# Mutations in a minibinder designed against YfkJ

The target was the low molecular weight protein-tyrosine-phosphatase YfkJ from Bacillus subtilis.

Target sequence: MISVLFVCLGNICRSPMAEAIFRDLAAKKGLEGKIKADSAGIGGWHIGNPPHEGTQEILRREGISFDGMLARQVSEQDLDDFDYIIAMDAENIGSLRSMAGFKNTSHIKRLLDYVEDSDLADVPDPYYTGNFEEVCQLIKTGCEQLLASIQKEKQL

Starting binder sequence: QYPNYSDEQEDEFARRFVRENAEELRRHLRHFRRQLQRQQQQQGGGGGSRRELIERYVEHVMEHDLPYIFPHQLPSESLQERLRRYIRQRLQ

All structures and effects on binding were computed, with each variant assessed from the interface of its predicted complex rather than by measurement.

## Q to L at position 35

Mutation of Q to L at position 35, in binder helix 1, was predicted to diminish binding severely. The glutamine had hydrogen-bonded to the backbone of target D125 and rested against target D125 and Y128. With leucine, the binder could not be placed reliably on the target. A leucine side chain cannot form hydrogen bonds, so the loss of a polar anchor was a plausible cause. The starting sequence remained the working design.

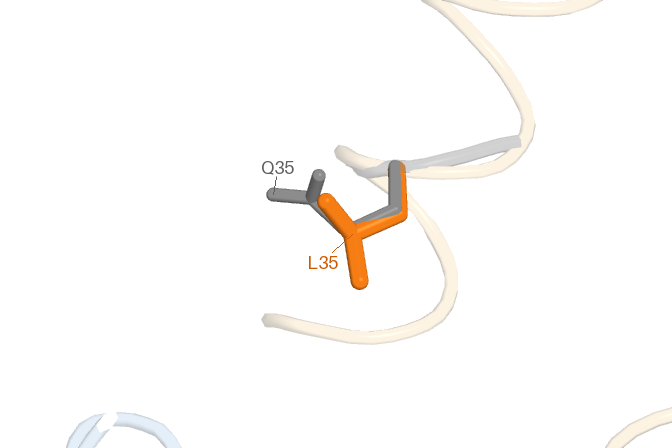
Q to L at position 35, with the old binder superimposed on the new pose; close-ups show old side chains in gray, new ones in orange and target residues in blue, although none is near enough to draw here. Only one of the repeated predictions is pictured each time, with dashes for its possible hydrogen bonds; the text counts only contacts that most of the models share.

## H to K at position 28, L to I at 53, E to R at 63 and Q to H at 73

A variant combining H to K at position 28, L to I at 53, E to R at 63 and Q to H at 73 ranked about level with the working design and was not retained. In helix 1, binder K28 lay against target L9 and W45, as the histidine had. Positions 53 and 63 in helix 2 and loop position 73 made no persistent target contact before or after. Elsewhere, binder V61 gained contact with target W45, while binder E24 and R27 lost some of their interactions.

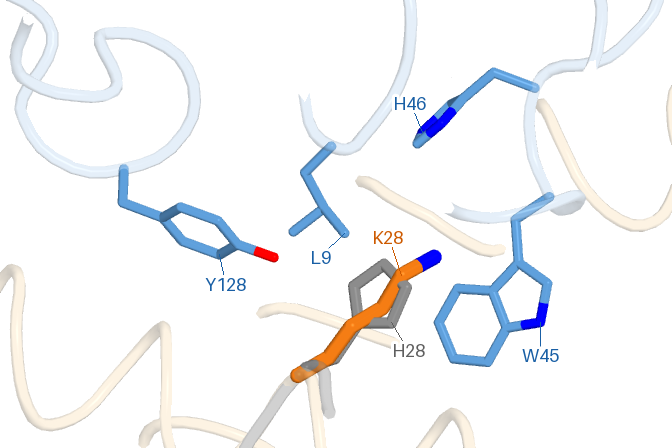
H to K at position 28, with target L9, W45, H46 and Y128.

## V to F at position 61

Mutation of V to F at position 61 was predicted to boost binding, and this variant became the working design. The valine, in helix 2, had not consistently reached the target, whereas the phenylalanine packed against target W45. The larger aromatic side chain probably filled space beside the indole ring. Binder D65 also gained a hydrogen bond to target H46.

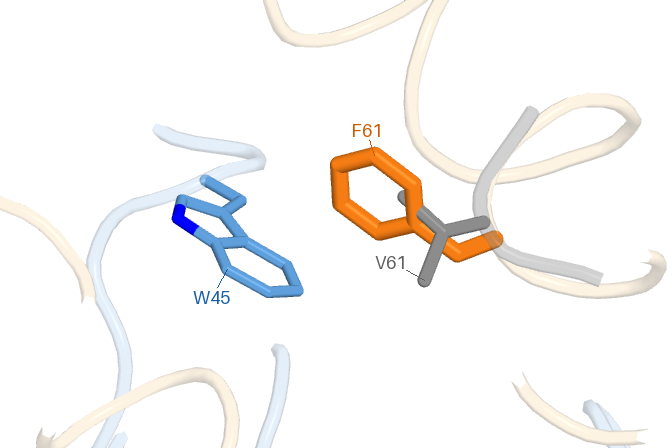
V to F at position 61, with target W45.

## D to Q at position 65

The variant carrying D to Q at position 65, in helix 2, ranked far lower and was discarded. The aspartate had contacted target W45 and Y127 and hydrogen-bonded to target H46 and Y127. Glutamine kept these bonds and added one from its backbone to Y127, but no longer packed against that tyrosine. Binder H31 also lost its packing with target E91. These modest changes did not account for so large a drop, although the charge or shorter reach of aspartate may have mattered.

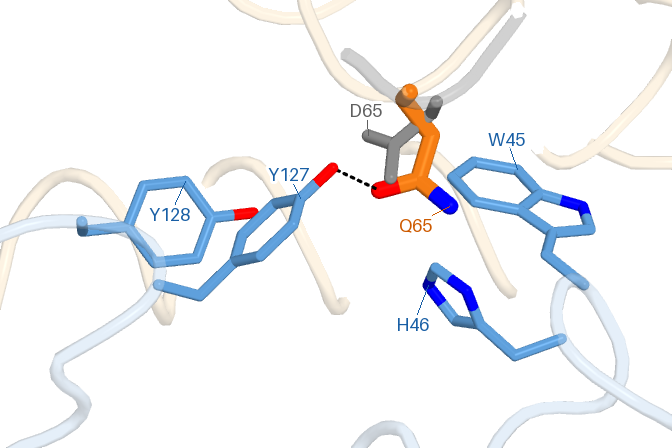
D to Q at position 65, with target W45, H46, Y127 and Y128.

## R to K at position 38

Changing R to K at position 38, in helix 1, was predicted to be damaging, and the mutation was dropped. The arginine had lain against target P124 and formed a salt bridge with target E134. Lysine gave up both and paired with target D122 instead, while binder D65 lost its packing against target Y127. Positive charge alone was apparently insufficient here.

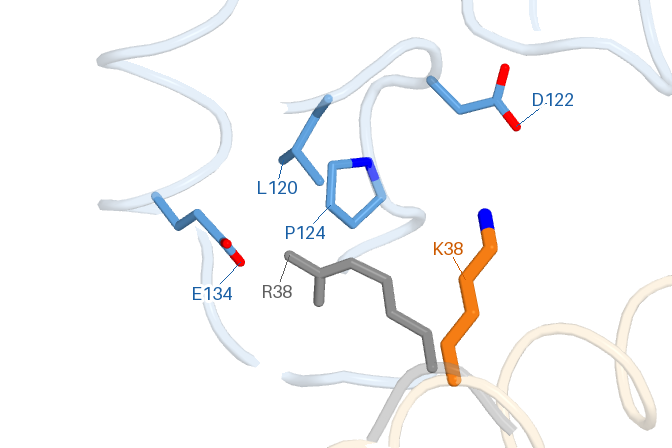
R to K at position 38, with target L120, D122, P124 and E134.

## R to Y at position 30

Mutation of R to Y at position 30, in helix 1, was predicted to be tolerated, with no gain, and was not carried forward. The arginine had only grazed target E91. Tyrosine settled against it, but binder R34 lost its packing and salt bridge with the same glutamate, so the changes may have cancelled out.

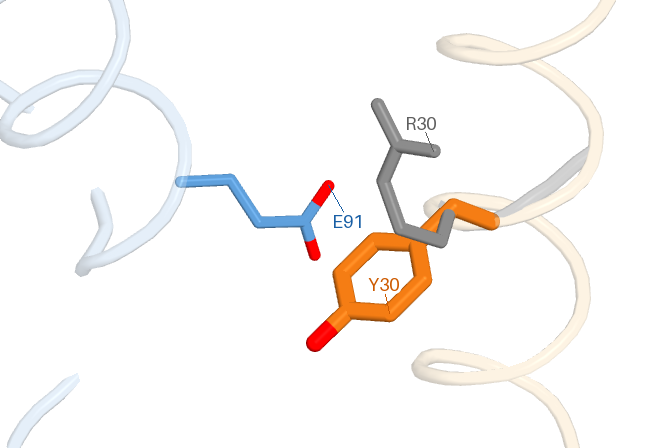
R to Y at position 30, with target E91.

## R to Y at position 38

With R to Y at position 38, the variant ranked higher and became the working design. Tyrosine preserved the contact with target P124, extended the packing to target L120 and E134, and replaced the E134 salt bridge with a hydrogen bond. Binder Q39 also gained a hydrogen bond to the backbone of target T129. Taken with the lysine result, this suggested that covering the nonpolar patch while still reaching E134 mattered more than charge.

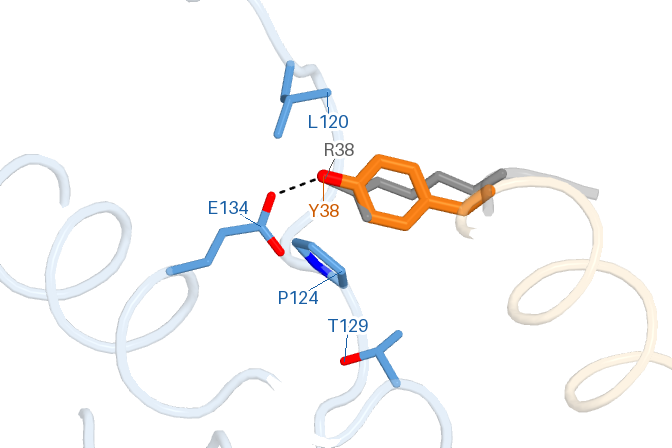
R to Y at position 38, with target L120, P124, T129 and E134.

## H to S at position 31, Q to N at 35, Q to L at 39 and R to E at 90

Together, H to S at position 31, Q to N at 35, Q to L at 39 and R to E at 90 were predicted to be slightly advantageous, and all entered the working design. Binder H31 had packed among target L9, E91, D125 and Y128 and hydrogen-bonded to both acids, whereas serine made only glancing contacts. Binder N35 kept the bond to the target D125 backbone, which leucine could not offer, and extended its packing to target T129. Binder L39 lost the bond to T129, and position 90, in helix 3, stayed off the interface.

New hydrogen bonds joined binder H28 to target Y128 and binder Q42 to target E134, and binder R30 formed a salt bridge with target E91. These may have offset the losses, but no single mutation could be credited.

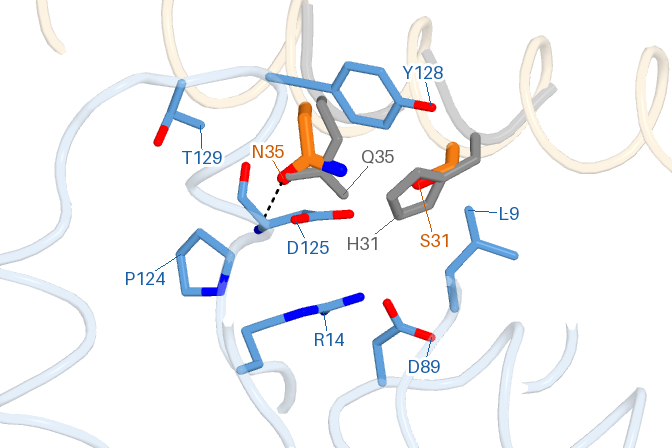
H to S at position 31 and Q to N at 35, with target residues including L9, D125, Y128 and T129.

## H to L at position 28, F to I at 61 and Y to N at 68

Predicted binding diminished sharply with H to L at position 28, F to I at 61 and Y to N at 68, and the variant was set aside. Binder L28 still touched target L9 and W45 but lacked the bond to target Y128, and binder I61 no longer reached W45. In helix 2, binder Y68 had covered target I12, H46 and N49; asparagine hydrogen-bonded to H46 and N49 but lost I12. Binder E24 also lost its bonds to the backbone of target G44 and W45. Reduced aromatic coverage of this loop was a likely contributor, though the mutations were not separated.

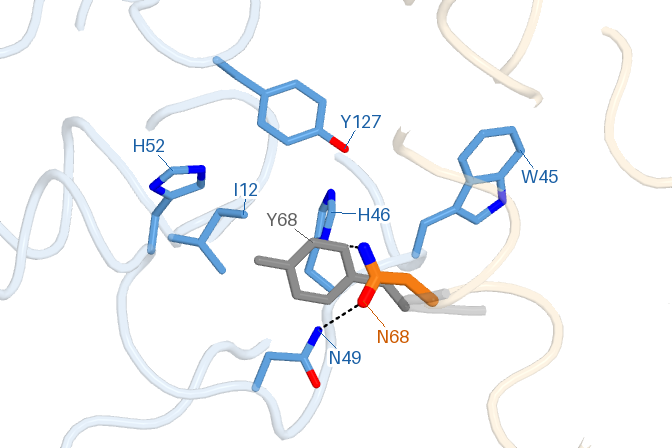
Y to N at position 68, with target I12, W45, H46, N49, H52 and Y127.

## H to R at position 28

Mutation of H to R at position 28 left the ranking essentially unchanged, and the working design kept its histidine. Arginine maintained the packing against target L9 and W45 without the hydrogen bond to target Y128, suggesting that this bond was dispensable.

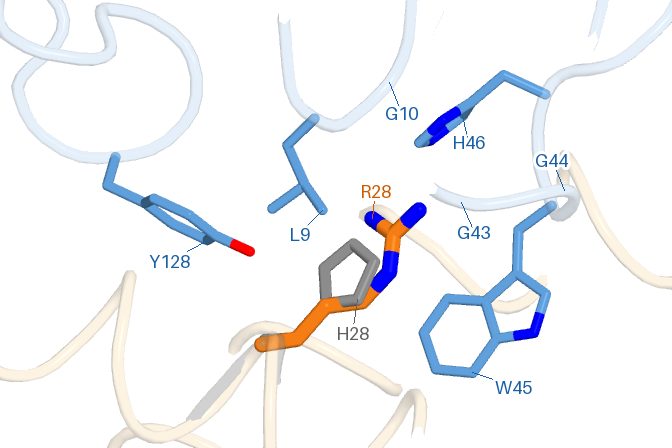
H to R at position 28, with target residues including L9, W45, H46 and Y128.

## N to I at position 21, H to W at 28, S to V at 31 and I to W at 69

The combination of N to I at position 21, H to W at 28, S to V at 31 and I to W at 69 was predicted to be highly damaging and was rejected. Binder N21 had hydrogen-bonded to target W45, binder H28 and I69 had flanked that tryptophan, and binder S31 had only brushed the target. No dependable binding mode emerged for the variant. Bulky rings and a lost polar partner may have disrupted the fit around W45, but individual effects were unresolved.

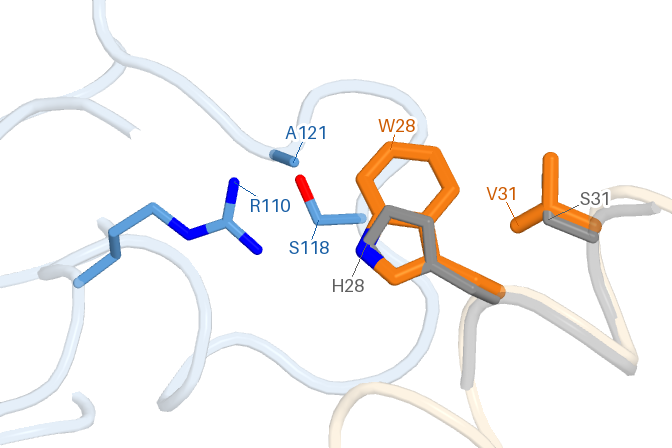
H to W at position 28 and S to V at 31, with the old binder superimposed on the new pose and target R110, S118 and A121 drawn.

## L to Q at position 39, H to F at 60 and Q to E at 73

A variant with L to Q at position 39, H to F at 60 and Q to E at 73 ranked much like the working design, which was kept. Binder Q39 regained its bond to the target T129 backbone. In helix 2, binder F60 lay against target Y127 and Y128 but lacked the histidine's bond to the Y127 backbone, and position 73 remained outside the interface. Hydrogen bonds from binder Q42 to target E134 and binder D65 to target H46 were also lost, with no evident net cost.

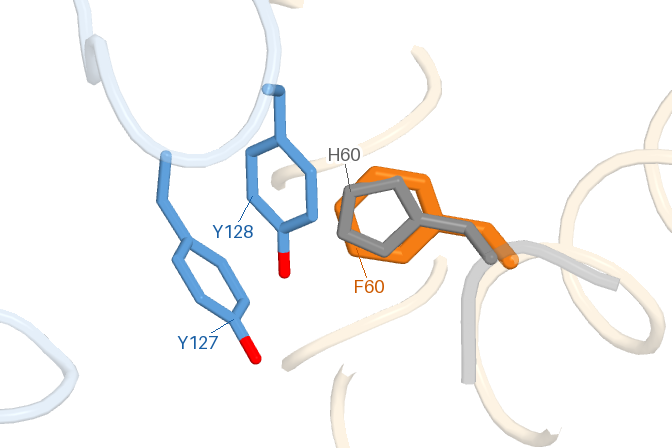
H to F at position 60, with target Y127 and Y128.

## H to Y at position 28

The variant with H to Y at position 28 ranked slightly lower and was not adopted. Tyrosine kept the contacts with target L9 and W45 and added target H46, but lost the bond to target Y128. Arginine had lost that bond without penalty, so the decline may instead have reflected changes elsewhere, where binder Q42 and H60 lost hydrogen bonds to target E134 and Y127, respectively. The contacts gave no firm explanation.

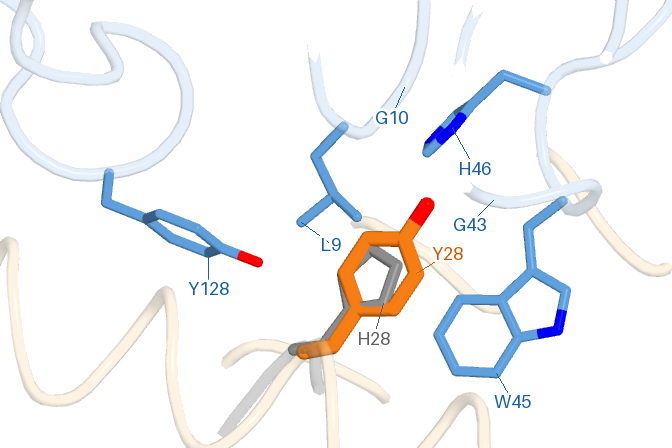
H to Y at position 28, with target residues including L9, W45, H46 and Y128.

## R to I at position 27, H to R at 28 and H to F at 60

Combining R to I at position 27, H to R at 28 and H to F at 60 was predicted to boost binding slightly, and all were retained. Binder R27, in helix 1, had rested on target L9 and I42, which isoleucine only skimmed. Binder R28 stayed against target L9 and W45 and hydrogen-bonded to target H46 instead of Y128, while binder D65 lost its bond to H46. Binder F60 again kept the packing with target Y127 and Y128 without the backbone bond. The small gain could not be assigned to any one mutation.

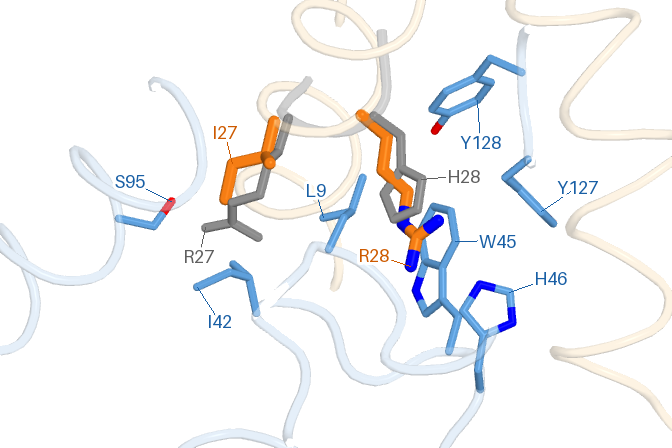
H to R at position 28 and R to I at 27, with target residues including L9, I42, W45, H46 and S95.

## The final design and what the predictions favored

This last working design was the best overall. It ranked far higher than the starting design, and its interface was predicted with confidence.

Final binder sequence: QYPNYSDEQEDEFARRFVRENAEELRIRLRSFRRNLQYLQQQQGGGGGSRRELIERYVEFFMEHDLPYIFPHQLPSESLQERLRRYIRQELQ

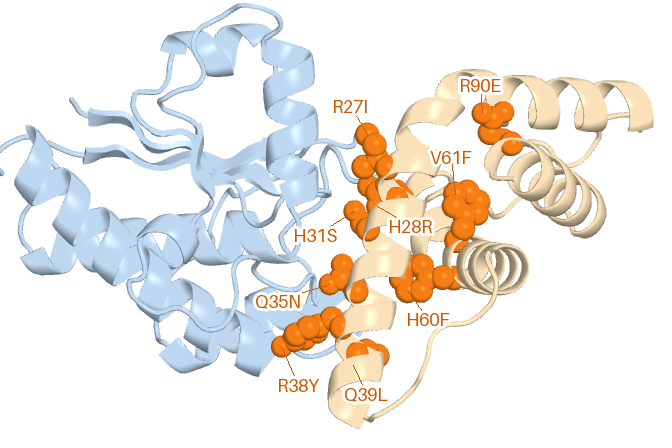
The final complex, with the target in pale blue, the binder in pale orange and side chains that differ from the start as orange spheres.

The predictions favored a binder that surrounded target W45, with polar partners at binder N21 and E24 and packing from binder L25, R28, F61, D65 and I69. An aromatic ring at position 61 gave a clear individual gain, and binder Y68 covered nearby target I12, H46 and N49. Position 28 accepted histidine or arginine, with tyrosine slightly disfavored.

Along the target stretch from L120 to E134, the predictions favored an amide at binder position 35 to bond with the D125 backbone, a tyrosine at 38 to span L120, P124 and E134, and an aspartate at 65 against Y127. Rings at binder positions 32 and 60 met target Y128, and binder R30 and R34 paired with target E91.

The single changes to avoid, according to the predictions, were leucine at binder position 35, glutamine at 65 and lysine at 38. Combinations that removed the aromatic rings at 61 and 68, or introduced tryptophans at 28 and 69, were also strongly disfavored, although each included other mutations.